Engineer: The target is a DUF35 domain-containing protein from Actinomycetes: MMTDLTVDYYESLGRGQLVVQECGDCGALIMYPRYRCTECFSSNLGWRQVEGGGILHSFTIMRLGAPSGYEADLPYAVGIVKLDEGPQLLGRLWPGEDGTWDDYVCDARVTFKSAPAADVASRPAPWFERAKS

The starting minibinder is: SSLLERIQKENDRMVSILEVKLQMMDQEEDEKKADALRKQVKTADKDKLREIKEKLEELYKKNFAKGGSVEAHELMALFNHVAGNAIALMNQ

Here is the predicted structure of the unmutated complex.
Amino acid sequence: MMTDLTVDYYESLGRGQLVVQECGDCGALIMYPRYRCTECFSSNLGWRQVEGGGILHSFTIMRLGAPSGYEADLPYAVGIVKLDEGPQLLGRLWPGEDGTWDDYVCDARVTFKSAPAADVASRPAPWFERAKS
Amino acid sequence: SSLLERIQKENDRMVSILEVKLQMMDQEEDEKKADALRKQVKTADKDKLREIKEKLEELYKKNFAKGGSVEAHELMALFNHVAGNAIALMNQ
């Protein structure tokens, strides 16, 4: 059941843990939960917590046109993070101390940071911040 | 970095965005259409990129009208931003 895997993933995020699936047969890492490995079709998939370091490959600031029910989140930033372990994912970005995203640039290092409690309640998503270099 | 290298970086970013979208899609005819468009991005000139963008926007509108996910909306917005950067570079 797809909902069972999704629940496990989002419960880990609620505990401040970023997880991926790892295939026990071929070692592939899979970001978005599946019942079968995308590389070898094995059903031998387990959960692996990742450190959450990676690079911000691309990002944008959502200023207008939020999906219905999320207009109160505007403005917010989203981006593709390529994890050091290989998988890539869509994540939200913490604003800097000045409340802006001015310190972000493409290809900069980022690290996973637990979501704000309010955003966890509204919709679960992985969040990242600019890594200290 | 040459103008060509900057354009290639934007195209690589578009490919990554579409790869993430494919990883979230759940066995739909739209996944096949999105994958075909993804394969065209790396070699697309500006006219082809505009065509790809239009087709993706049409695909997005179709899925949004059917209650598409928040993530699909955000991925399309990110793709449009990156595609806009690539087109701007090509117009220089």

Analyst: All complex structures here, and the binding effects judged from them, are computed rather than measured.

Engineer: What happens with binder edits His73 to Tyr and Ala83 to Lys?

Analyst: The modelled interaction gets stronger, and this becomes the working design. On helix 4, His73 rests against target Pro67 and hydrogen-bonds to the Gly65 backbone. The larger Tyr ring covers target Met62, Gly65, Ala66 and Pro67, bonding to the Ala66 backbone instead. Position 83 makes no lasting contact, and binder Glu74 loses its salt bridge to target Arg123. Broader packing may help, but neither edit is isolated.

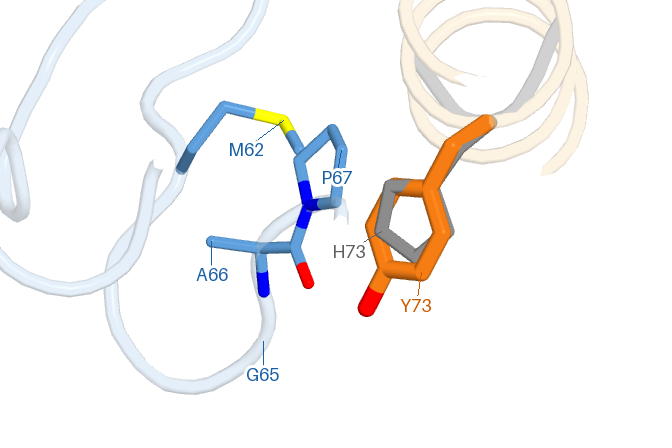
His73 to Tyr, with the old side chain gray, the new one orange, and target Met62, Gly65, Ala66 and Pro67 blue. These views use one predicted model apiece and draw its polar contacts as dashes; the description keeps to bonds found in a majority of the models.

Engineer: How about Ile17 to Leu and Glu28 to Thr?

Analyst: That design scores far below the working design, with no reliable bound arrangement. Ile17 on helix 1 only grazes target Ser58 and Ile80, and Glu28 on helix 2 has no steady partner, so the contacts don't explain the drop.

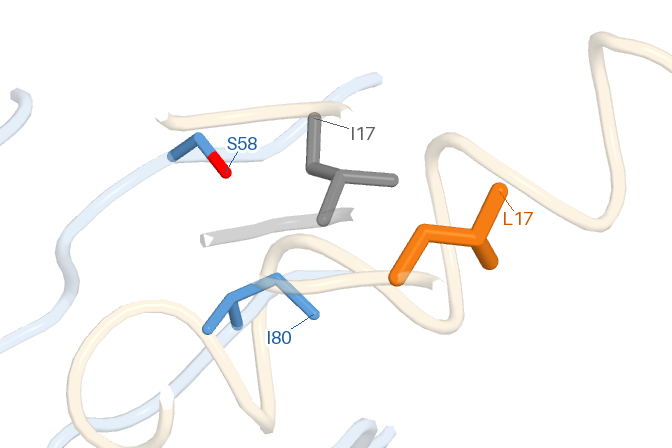
Ile17 to Leu, overlaid on the earlier pose near target Ser58 and Ile80.

Engineer: And Asp12 to His, Met24 to Glu and Glu31 to Pro?

Analyst: They are predicted to weaken binding greatly, leaving the binder's placement uncertain. Asp12 only brushes target His57, but Met24 lies against target Tyr32 and Leu90, a greasy patch probably unsuited to a charge. Pro31 cannot keep Glu31's salt bridge to target Arg34 and may distort helix 2.

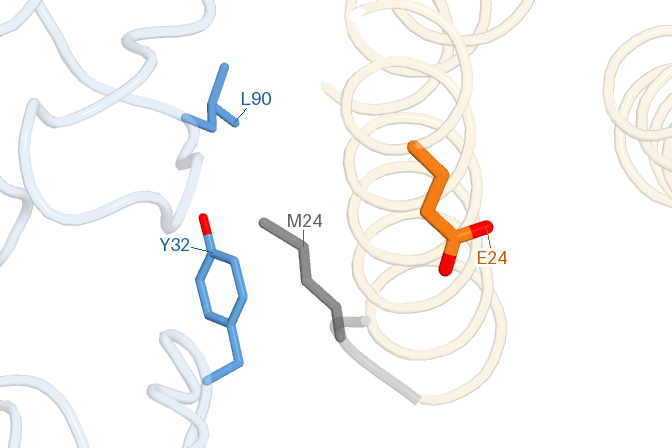
Met24 to Glu, overlaid on the earlier pose beside target Tyr32 and Leu90.

Engineer: What do Tyr73 to Trp and Glu74 to Trp do?

Analyst: The design scores about level, so neither is kept. Trp73 covers the same residues but loses the bond to target Ala66. Trp74 retains Glu74's hydrogen bond to target Tyr76 and its packing against Tyr76 and Val78, adding Pro67, Tyr70, Leu90 and Arg92. Binder Glu31 loses its salt bridge, so gains and losses may cancel.

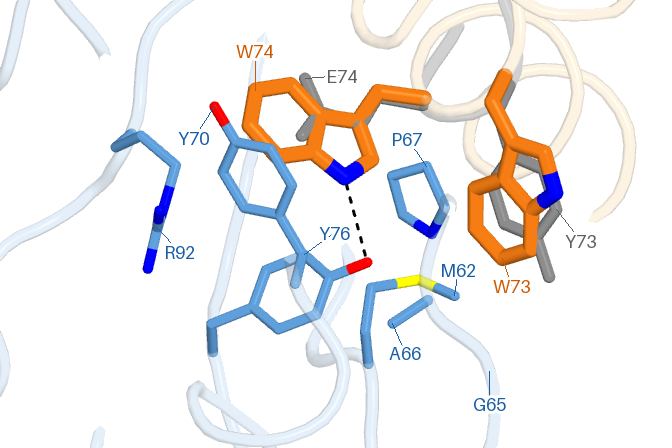
Tyr73 to Trp and Glu74 to Trp among target Met62, Pro67, Tyr70, Tyr76 and Arg92.

Engineer: What about Asp12 to Ser, Glu71 to Gln and Leu78 to Thr?

Analyst: The modelled interaction gets much weaker. Positions 12 and 71 keep their contacts. Leu78 on helix 4 spans target Ser58, Phe59, Thr60, Gly79 and Ile80, whereas the shorter, more polar Thr reaches only Ser58 and Phe59, probably underfilling the site. The binder shifts, losing Ser16's hydrogen bond to target His57 and its own Glu31 salt bridge.

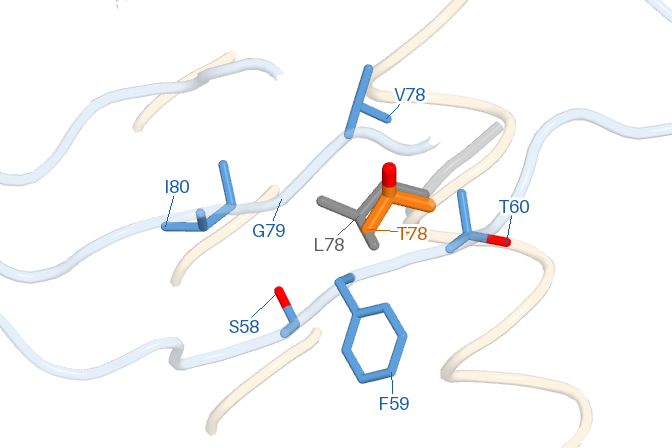
Leu78 to Thr beside target Ser58, Phe59, Thr60, Gly79 and Ile80.

Engineer: How do Val20 to Glu, Gln23 to Leu and Met25 to Ile fare?

Analyst: These helix 1 edits score far below the working design. Val20 nestles against target Tyr32, Ile80 and Gln88, while Glu holds none of them, plausibly because burying a charge is costly. Leu23 loses Gln23's backbone hydrogen bond to target Arg34, and position 25 stays out of contact. The binder moves, and its Glu19 stops bonding to target Gln88.

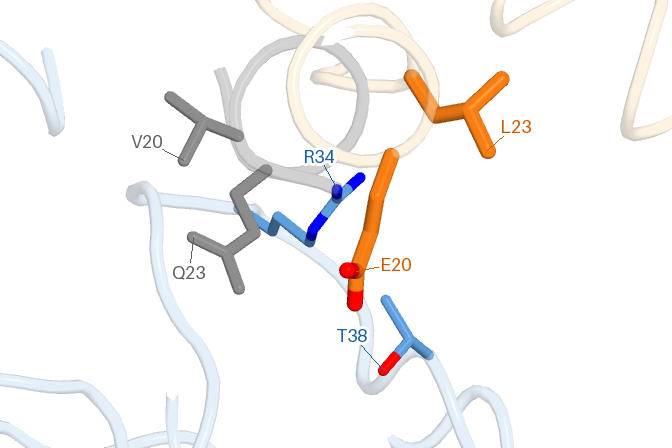
Val20 to Glu and Gln23 to Leu near target Arg34 and Thr38, with the old binder overlaid on the new pose.

Engineer: And Val20 to Thr, Leu22 to Asp and Arg38 to Lys?

Analyst: Predicted binding weakens sharply, and no convincing complex emerges. Thr resembles Val in shape but brings a hydroxyl to the largely nonpolar site at target Tyr32 and Ile80. That may be the cost, though Asp22 could also destabilize helix 1. Leu22 only skims target Arg34, and binder Arg38 has no steady contact.

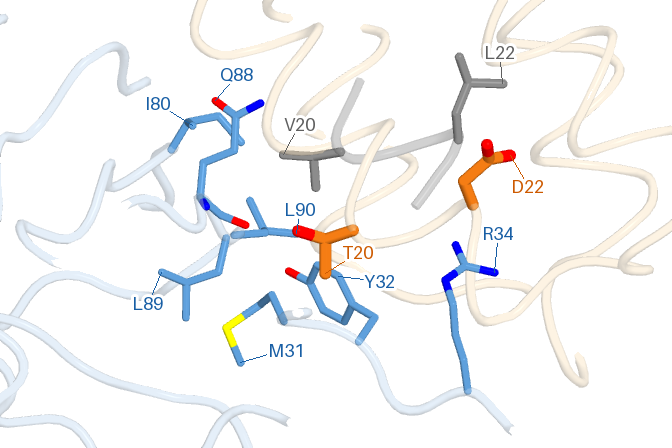
Val20 to Thr and Leu22 to Asp, overlaid on the earlier pose near target Tyr32, Arg34, Ile80 and Gln88.

Engineer: What comes of Lys9 to Met and Leu78 to Pro?

Analyst: The design scores far lower and cannot be placed confidently. Met gives up the charge that pairs Lys9 with target Asp107. Proline probably disrupts helix 4 while removing leucine's packing around target Phe59 and Ile80.

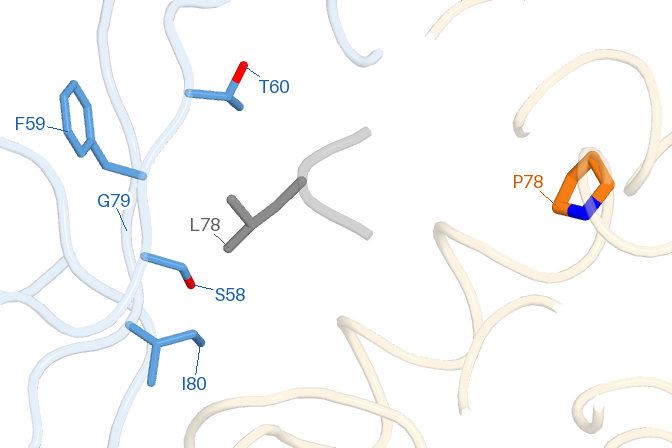
Leu78 to Pro, overlaid on the earlier pose beside target Ser58, Phe59, Thr60 and Ile80.

Engineer: What about Arg13 to Lys, Glu31 to Arg and Ala77 to Gly?

Analyst: They are predicted to weaken binding severely, with no dependable pose. Arg13 on helix 1 bonds to the target His57 backbone, lies against His57, Ser58 and Cys106, and pairs with Asp107. Lys keeps the charge but lacks arginine's flat, hydrogen-bonding head. Arg31 may repel target Arg34, and Gly77 removes the methyl that meets target Met62.

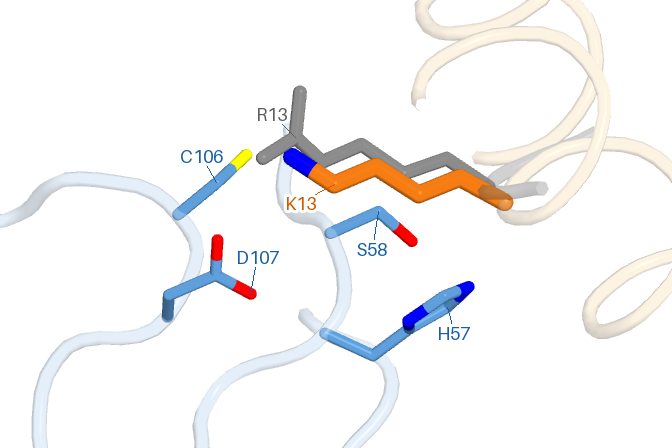
Arg13 to Lys beside target His57, Ser58, Cys106 and Asp107.

Engineer: And Leu22 to Ile, Glu31 to Arg and Glu58 to Lys?

Analyst: The modelled interaction gets far weaker, and its geometry is unresolved. Binder Leu22 is peripheral and Glu58, on helix 3, has no lasting contact. Reversing Glu31's charge beside target Arg34 is a plausible cause, though unproven.

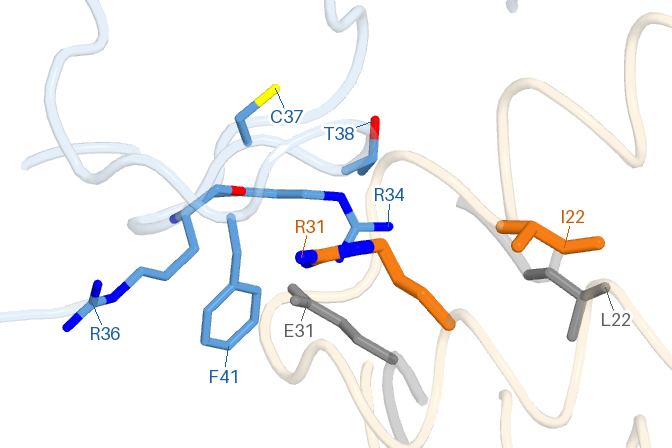
Glu31 to Arg and Leu22 to Ile, overlaid on the earlier pose near target Arg34, Arg36 and Thr38.

Engineer: How about Met24 to Trp, Arg38 to Tyr and Glu71 to Ile?

Analyst: This scores far below the working design. Trp24 keeps target Tyr32 but loses Leu90, and Ile71 on helix 4 only grazes that leucine, which Glu71 packs against. Position 38 remains out of contact. Poorer coverage of target Leu90 may be responsible, and the restored salt bridge from binder Glu74 to target Arg123 doesn't compensate.

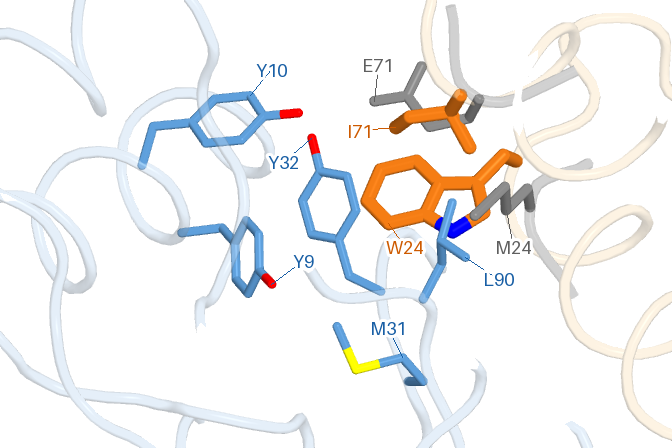
Met24 to Trp and Glu71 to Ile near target Tyr10, Tyr32 and Leu90.

Engineer: What do Met25 to Ser and Val70 to Ala do?

Analyst: Binding is predicted to weaken greatly, with no trustworthy placement. Val70 on helix 4 leans on the rings of target Pro67 and Tyr70, which alanine may be too short to cover. Met25 has no steady target contact, although it could support the binder's fold.

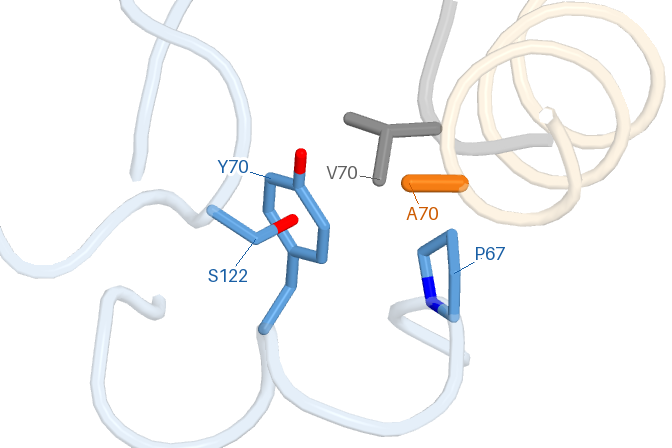
Val70 to Ala beside target Pro67, Tyr70 and Ser122.

Engineer: And Ser16 to Trp, Tyr73 to Trp and His81 to Gln?

Analyst: The modelled interaction gets weaker. Trp16 trades serine's hydrogen bonds to target His57 and Gln88 for packing against His57. Trp73 loses target Met62 and the Ala66 bond, while Gln81 stays against target Thr60 and adds a hydrogen bond. The binder shifts and its Glu74 regains target Arg123, but the lost bonds may outweigh these gains.

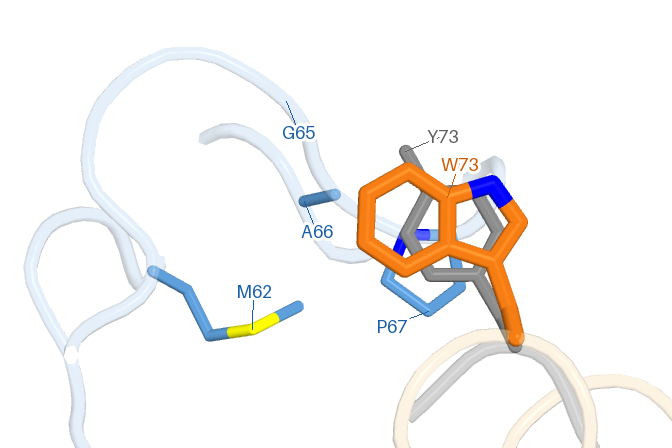
Tyr73 to Trp beside target Met62, Gly65, Ala66 and Pro67.

Engineer: What about Ile17 to Ser, Asp26 to Val and Glu74 to Ile?

Analyst: The design scores far lower. Positions 17 and 26 make only glancing contacts before and after. Ile74 meets target Pro67, Tyr70, Val78 and Leu90 but loses Tyr76, to which both Glu and Trp hydrogen-bond, so that bond may matter. As the binder shifts, its Glu31 gains target Tyr35 and Arg36, but Met24 leaves target Leu90 and Tyr73 leaves target Met62.

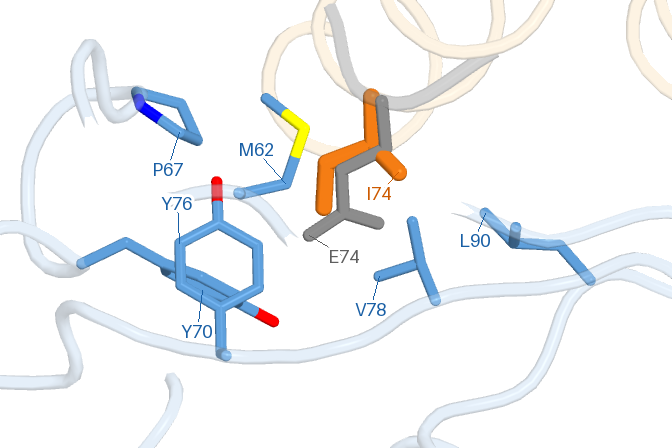
Glu74 to Ile among target Pro67, Tyr70, Tyr76, Val78 and Leu90.

Engineer: How do Leu22 to Lys, Ala77 to Leu and Leu78 to Ala fare?

Analyst: They are predicted to weaken binding heavily, and no clear pose results. Ala78 probably leaves a gap around target Phe59 and Ile80, while Leu77 may crowd target Met62, where alanine fits. Lys22 also brings positive charge near target Arg34.

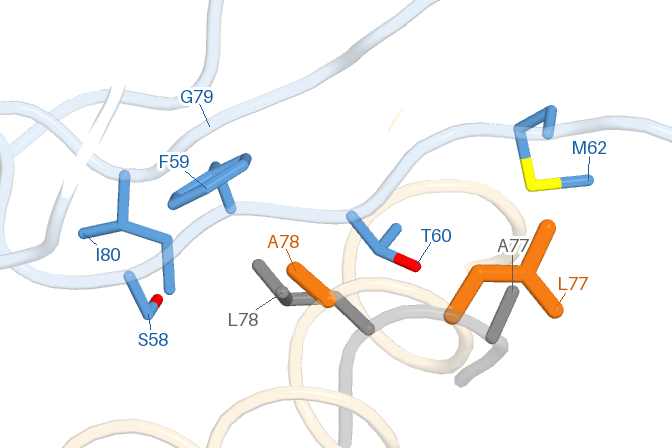
Leu78 to Ala and Ala77 to Leu beside target Phe59, Thr60, Met62 and Ile80.

Engineer: And Arg6 to Met, Asp26 to Gly and Tyr73 to His?

Analyst: The modelled interaction gets stronger, making this the working design. Position 6 has no steady contact either way, and Gly26, in a loop, brushes target Arg34 much as Asp does. His73 returns to bonding the target Gly65 backbone and resting on Pro67, giving up tyrosine's wider coverage. The contacts don't explain the gain, though glycine might ease the turn after helix 1.

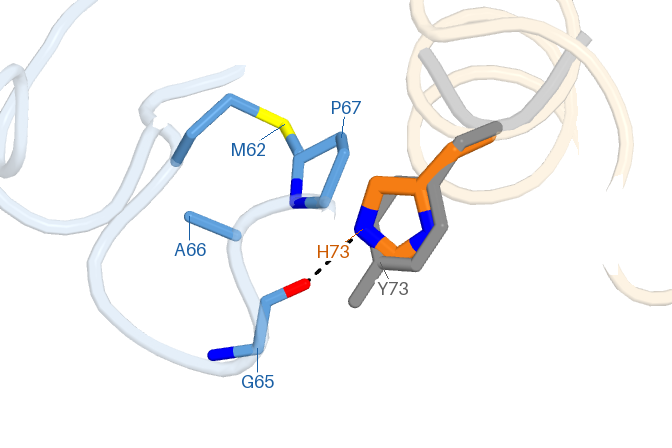
Tyr73 to His beside target Met62, Gly65, Ala66 and Pro67.

Engineer: What about His73 to Tyr and His81 to Thr?

Analyst: That scores far below the working design, without a reliable pose. His73 meets target Gly65 and Pro67, and His81 on helix 4 rests on target Thr60. Since Tyr73 is tolerated earlier, the short, branched Thr81 is the likelier cause, but the background differs and neither edit is isolated.

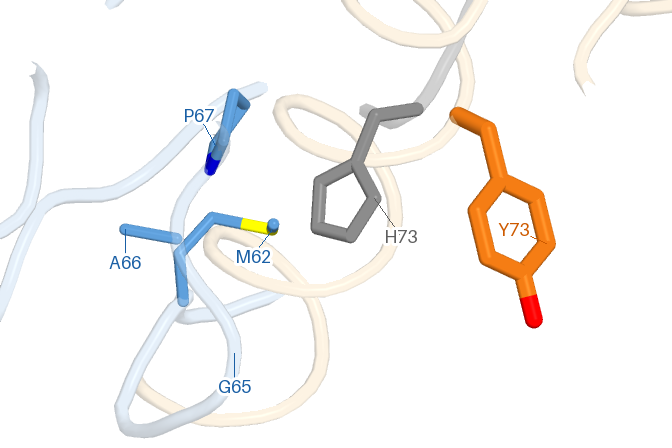
His73 to Tyr, overlaid on the earlier pose beside target Met62, Gly65, Ala66 and Pro67.

Engineer: Which design is best overall?

Analyst: The one carrying Arg6 to Met, Asp26 to Gly and Ala83 to Lys, with His73 restored. It scores far above the start and has a confidently predicted interface, although direct contacts at those three positions don't account for the gain.

Its sequence is: SSLLEMIQKENDRMVSILEVKLQMMGQEEDEKKADALRKQVKTADKDKLREIKEKLEELYKKNFAKGGSVEAHELMALFNHVKGNAIALMNQ

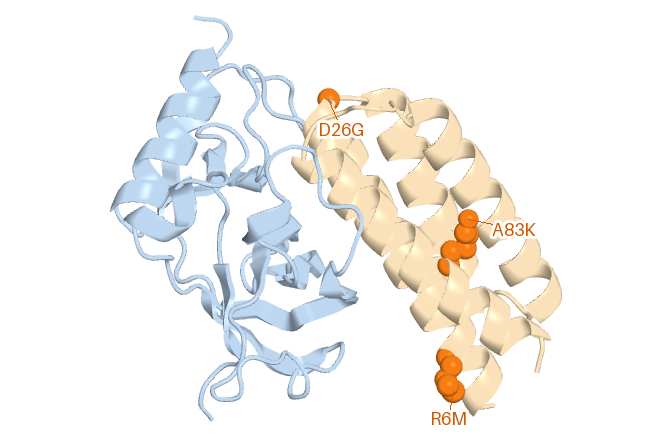
The final complex, with the target pale blue, the binder pale orange and side chains that differ from the start as orange spheres.

Engineer: What does this target want from a binder?

Analyst: The predictions favor an interface carried by helices 1 and 4, though grouped edits make each preference an inference. Its nonpolar center has Val20 against target Tyr32 and Ile80, flexible Met24 spanning target Tyr32 and Leu90, and Leu78 filling the site around target Phe59. Val70 covers target Pro67 and Tyr70, small Ala77 meets target Met62, and Glu71 and Leu75 flank target Leu90.

Around that center, they favor Arg13 at target Asp107, a small hydrogen-bonding residue at 16, an acid at 31 facing target Arg34, and His81 against target Thr60. Position 73 accepts His or Tyr, and 74 suits a side chain that can hydrogen-bond to target Tyr76. They disfavor polarity at 20, charge or a bulky ring at 24, positive charge at 31, smaller side chains at 70 or 78, and proline in the contacting helices.